Biochemist: The target is a WYL domain-containing protein from Pseudomonadota: MKPADFHIGLEFVAGAGFRWRCTDVGSRTILAIRLDRNDTNWYQGPPYIAKEVVFDEHDLARCHPTNADALSAAATERQTSAHPGYSSAALTHMLKVRRAHAYPYPGVLRFDRRRTDGEILHPFAGRQEEGEWVVELYLPFQDAYEVMTERDFIALPRATSADLRSRAVTQNTRR

The starting minibinder is: MITVEEIKKDLIEEFAERAAKESDEEARYLYELAKETIDKMNDKELFRLIALVGKVFQEGNIEAYDELIEFLEKVKKQ

Predicted complex (target, then binder):
Amino acid sequence: MKPADFHIGLEFVAGAGFRWRCTDVGSRTILAIRLDRNDTNWYQGPPYIAKEVVFDEHDLARCHPTNADALSAAATERQTSAHPGYSSAALTHMLKVRRAHAYPYPGVLRFDRRRTDGEILHPFAGRQEEGEWVVELYLPFQDAYEVMTERDFIALPRATSADLRSRAVTQNTRR
Amino acid sequence: MITVEEIKKDLIEEFAERAAKESDEEARYLYELAKETIDKMNDKELFRLIALVGKVFQEGNIEAYDELIEFLEKVKKQ
Repeated sequence: MKPADFHIGLEFVAGAGFRWRCTDVGSRTILAIRLDRNDTNWYQGPPYIAKEVVFDEHDLARCHPTNADALSAAATERQTSAHPGYSSAALTHMLKVRRAHAYPYPGVLRFDRRRTDGEILHPFAGRQEEGEWVVELYLPFQDAYEVMTERDFIALPRATSADLRSRAVTQNTRR
Repeated sequence: MITVEEIKKDLIEEFAERAAKESDEEARYLYELAKETIDKMNDKELFRLIALVGKVFQEGNIEAYDELIEFLEKVKKQ
């Protein structure tokens, strides 16, 4: 969805399958509260008891009007994605590494990025190494791990669906 | 058209297959827990499961991994 699709009071689905109510519409973002209680008084405002959360353009792309729309989008993504997905072994390793070190900048870990050679980098943790932040990276097409300085990582462009498709072609070339 | 019951059956079978192949105790616990709790889920809970599974296994979202475990444990206690 986009900000133009919202109005104050609109209910929608996002995140881990929660229902939300839009509480403000900006030019680029919206505010919303999560609808997880049955008491209507909990949702009175402004100001709200419920935490107002900012949805930026990345979050809005993952919003849907209904559960049916969200399920349809998920099914399409599963059928058409060039991304190889994540094994339980990779997820378990990444979780163990994430728990071993505190990293104060979760925004750095929001976006996969494309390296200059076309490789896709999935950031999952950060740690200090000799007075500098480094980002722990999983490479889903190689099933491999690398590190990069935070500075070098955030300078890379965010990975797009086209970047995923391009990388998948080099993985499966058989001409 | 895919029904709720067909979705539940497919997910239970998928998690049973994952559990049978998994050597890591924590990952196997997750898969066994999912397999045993899905039949108890109402439609809202099933939708949340599908969303969490996608965030974990398609997007690699580590925070969603912990949320998935907590969610399944809550459903088990019902």

Structural biologist: Every structure and change in binding here is computed rather than measured.

Biochemist: What does the binder mutation A51Y do?

Structural biologist: Predicted affinity decreases. Alanine in helix 3 rests against the target's loop residue A16. Tyrosine keeps that contact and hydrogen-bonds to the G15 backbone, but the binder's K55 loses A16. The ring may be too bulky here.

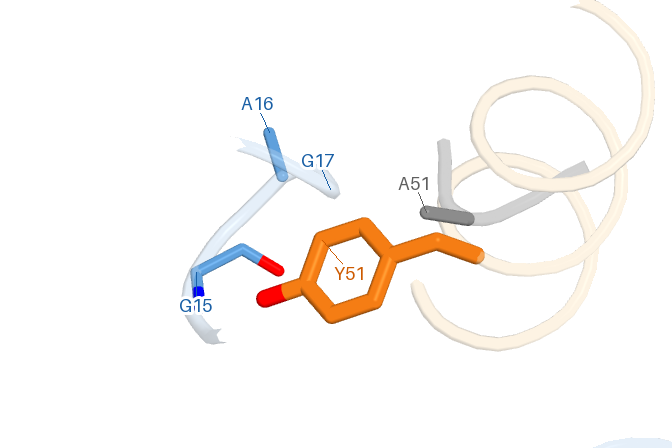
A51Y beside target G15, A16 and G17, with the old side chain gray, the new one orange and target residues blue. In every panel, a dashed line is a polar contact in that particular model; the text follows the consensus of the predictions, so the two can differ.

Biochemist: And E22R+F47L+E59L?

Structural biologist: Predicted binding is reduced, and the binder's placement is too uncertain to read new contacts. Previously, E22 hydrogen-bonded to target S88, and F47 lay against a largely nonpolar patch including V13, A70 and L71. Losing either could matter.

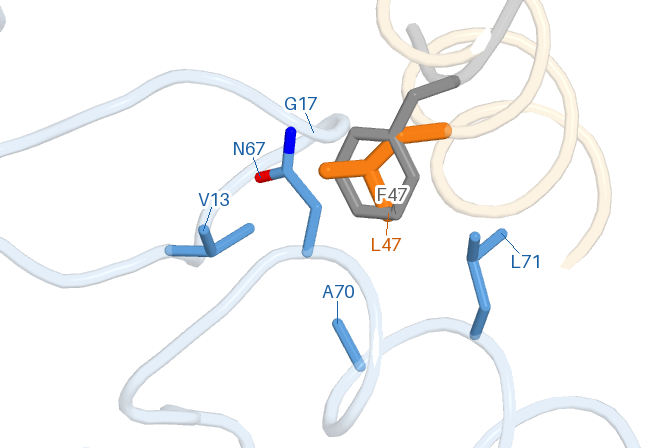
F47L with target V13, G17, N67, A70 and L71.

Biochemist: How does G54N+E63D+Y65F fare?

Structural biologist: It is a better predicted binder and becomes the incumbent. In helix 4, the shorter D63 keeps the salt bridge to target R98. F65 retains tyrosine's contact with target L95 but loses L91; dropping the hydroxyl may suit that greasy surface. Position 54 has no stable contact either way, and no mutation can take sole credit.

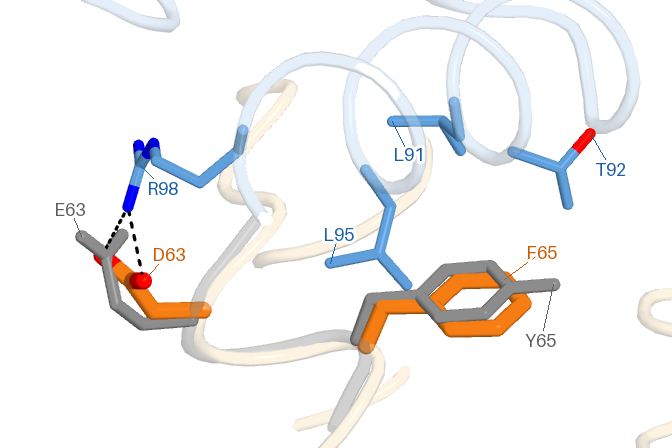
Y65F and E63D with target L91, T92, L95 and R98.

Biochemist: What about I50L on that background?

Structural biologist: Predicted binding is essentially unchanged, so isoleucine stays. Both isomers lean on target L71, which seems to accept either shape.

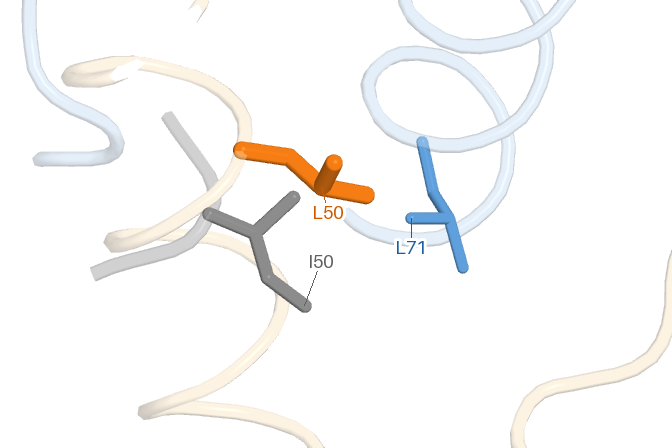
I50L next to target L71.

Biochemist: Next is Y31T+Q58Y+G60S.

Structural biologist: Predicted affinity decreases sharply. T31 gives up a faint contact with target S88, while Y58 meets G85 where glutamine only grazed the target. G60 hydrogen-bonded to target H122 through its backbone; serine also bonds to H122 and touches Y86. However, binder E26 loses its salt bridge to R99. A side chain at loop position 60 might shift the fit, though the mutations cannot be separated.

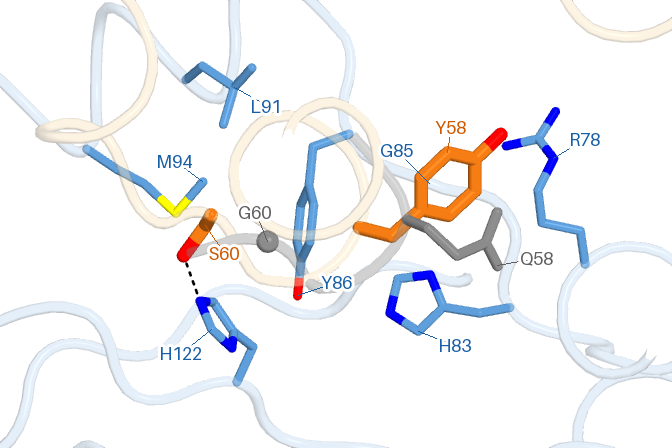
G60S and Q58Y near target G85, Y86 and H122.

Biochemist: What comes of F47Y+I62V?

Structural biologist: Predicted binding is improved, and both join the incumbent. Y47 keeps an aromatic ring against target N67 and L71. The smaller V62 lets go of target L91 but still sits against M94, L95 and R98. These similar contacts don't explain the gain.

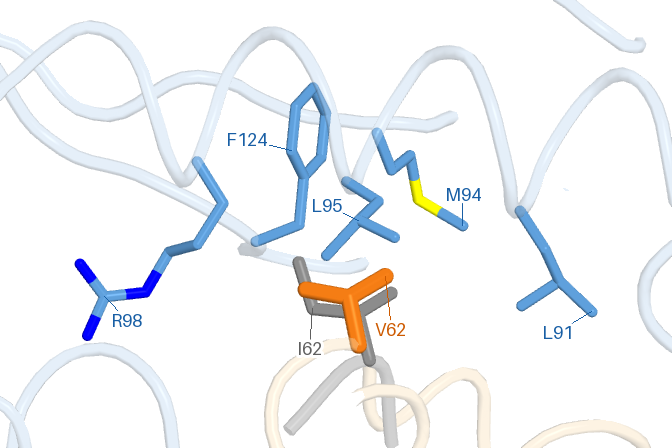
I62V among target L91, M94, L95, R98 and F124.

Biochemist: And A51Y+Q58K+N61R?

Structural biologist: This is a poorer predicted binder. R61 reaches the target's L109 backbone and R110, where asparagine had no lasting contact, and K58 remains peripheral. Y51 spreads onto target G15, while binder L52 loses A16. Tyrosine's earlier result on its own makes it a suspect.

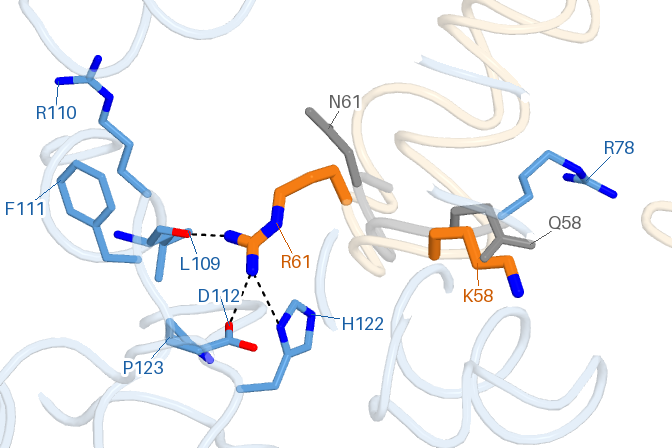
N61R and Q58K near target R78, L109 and R110.

Biochemist: What happens with E59P?

Structural biologist: Predicted binding is greatly reduced, with no reliable docking to inspect. In the incumbent, E59 forms a salt bridge with target R62. Proline removes the charge and, lacking a backbone NH, may also distort the end of helix 3.

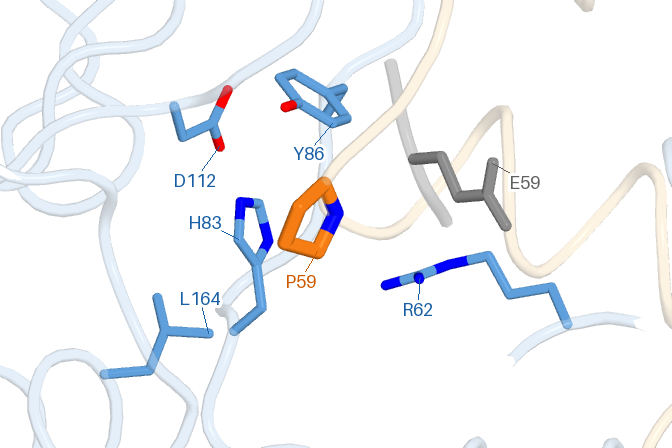
E59P with target R62, H83 and Y86.

Biochemist: How about K55E+D63E?

Structural biologist: Predicted affinity decreases. K55 only brushed target G15 and A16, whereas E55 pairs with R62. E63 keeps the salt bridge to target R98 and adds packing. The contacts don't account for the loss; an extra ion pair is no guarantee of a gain.

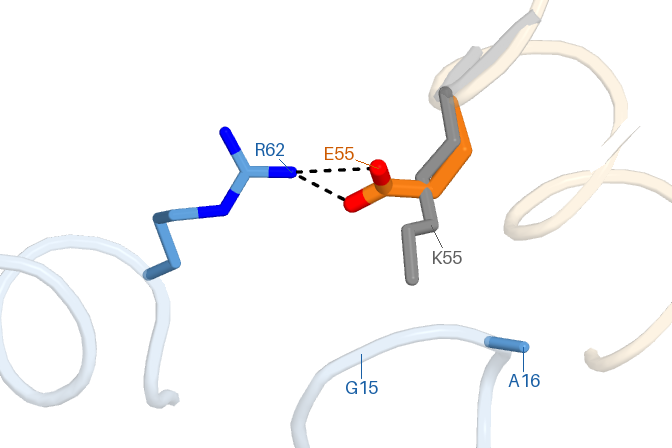
K55E beside target G15, A16 and R62.

Biochemist: What does A27L do?

Structural biologist: Predicted affinity increases, making this the incumbent. In helix 2, alanine scarcely reached target T92, while leucine settles against S88. Three polar links disappear: binder D24 to K96, Y31 to S88, and the backbone bond from F57 to Y86. The larger nonpolar side chain plausibly fills enough space to outweigh them.

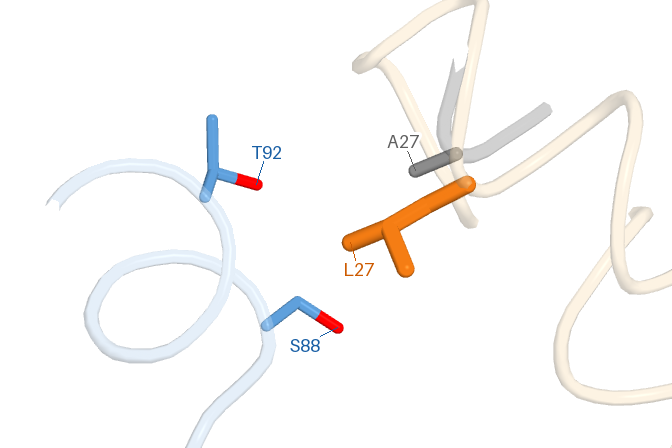
A27L with target S88 and T92.

Biochemist: And I50L+D63E together?

Structural biologist: Predicted binding is reduced. L50 still touches target L71, and E63 still pairs with R98, with added packing. Since I50L was neutral earlier and both rounds restoring glutamate lost ground, I infer that the shorter, less flexible aspartate suits position 63.

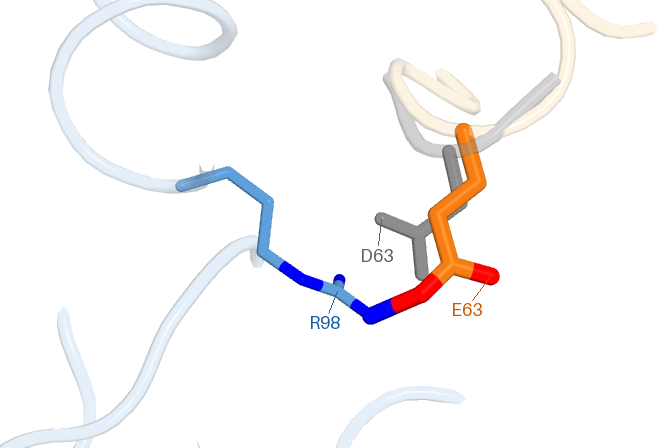
D63E facing target R98.

Biochemist: Where does K44Q+E59K land?

Structural biologist: Predicted binding is about the same, and the incumbent stays. Q44 hydrogen-bonds to target N67 and the G17 backbone, where lysine had no persistent partner. K59 puts a positive charge near glutamate's former partner R62, but finds target E77. That new salt bridge may offset the lost one.

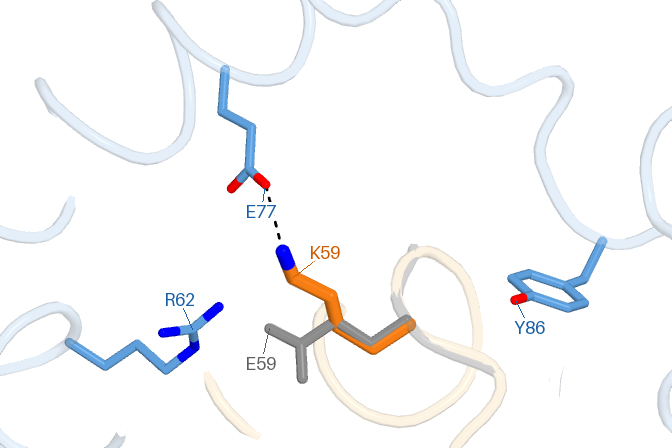
E59K with target R62, E77 and Y86.

Biochemist: What about E26D+A51G+F57L?

Structural biologist: The result is a poorer predicted binder. D26 preserves the salt bridge to target R99, but G51 largely loses A16 and L57 largely loses L91. Binder R48 also drops its hydrogen bond to the A16 backbone. The smaller side chains probably leave gaps, and glycine may loosen the helix.

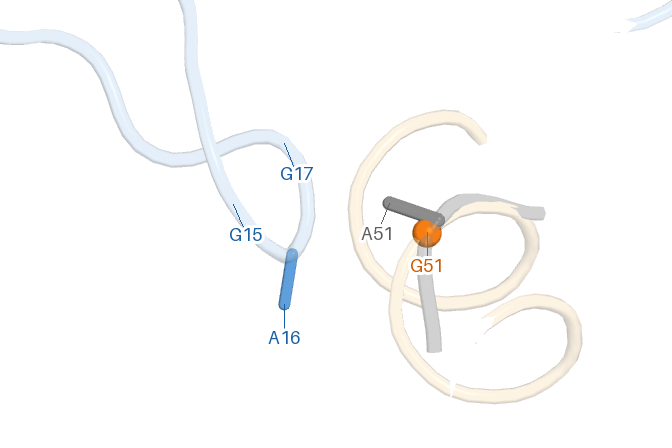
A51G beside target G15, A16 and G17.

Biochemist: How does E59G+E67F turn out?

Structural biologist: Predicted affinity decreases. G59 forfeits the salt bridge to target R62 without a replacement. E67 only skimmed target A16 and F18, and F67 finds no steady partner, so its ring may be left exposed. Either could contribute.

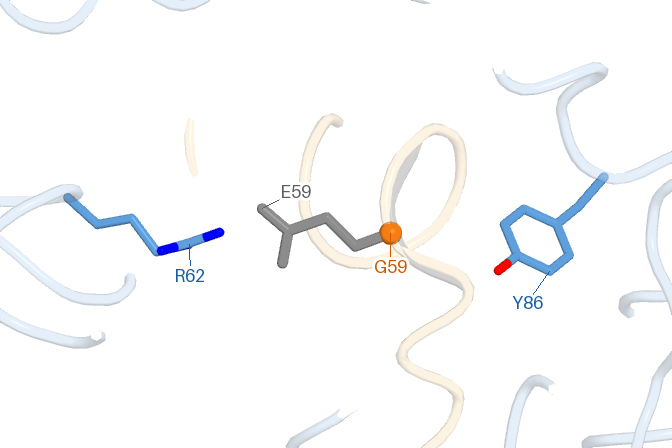
E59G near target R62 and Y86.

Biochemist: And D43E+E59K?

Structural biologist: There is no appreciable change in predicted binding, so neither is kept. Position 43 makes no stable target contact with either acid, and K59 again trades target R62 for E77. Position 59 thus appears to tolerate either charge when it has a partner.

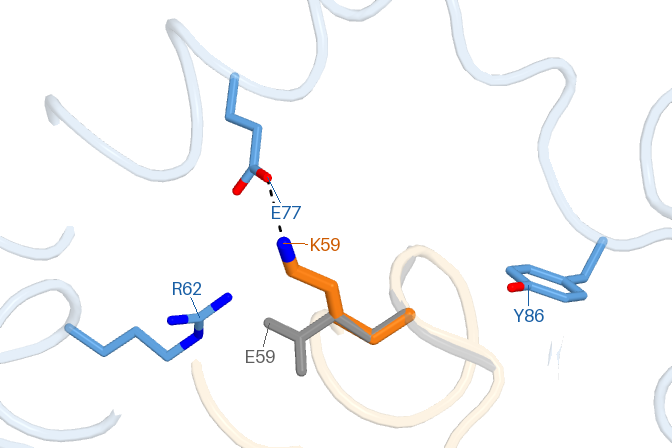
E59K alongside target R62, E77 and Y86.

Biochemist: Which design is best overall?

Structural biologist: The incumbent carrying A27L+F47Y+G54N+I62V+E63D+Y65F. It is a far better predicted binder than the start, with a confidently modelled interface: MITVEEIKKDLIEEFAERAAKESDEELRYLYELAKETIDKMNDKELYRLIALVNKVFQEGNVDAFDELIEFLEKVKKQ

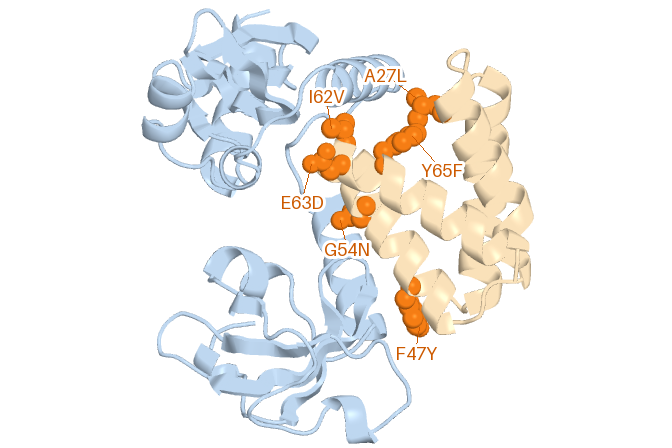
The final complex, with the target pale blue, the binder pale orange and side chains that differ from the start as orange spheres.

Biochemist: So what does this target want from a binder?

Structural biologist: The predictions favor nonpolar packing flanked by acids. Binder F57, V62 and F65 cover the target's helical face at L91, M94 and L95, while E26, D63 and D66 pair with R98 and R99. Leucine at 27 rests on target S88, the one gain traceable to a single mutation.

Along helix 3, they favor an aromatic at 47 and isoleucine or leucine at 50 against target L71. The target's loop around A16 is held by R48, L52 and a small alanine at 51. Position 59 seems to need a charge that reaches target R62 or E77, and G60 offers its backbone to H122.

Avoid tyrosine at 51 and proline at 59. With less certainty, because these came in combinations, avoid glycine at 51 or 59, leucine at 47 or 57, serine at 60 and glutamate at 63. Added polar contacts often bring no predicted gain here, so judge each by how the surrounding packing holds up.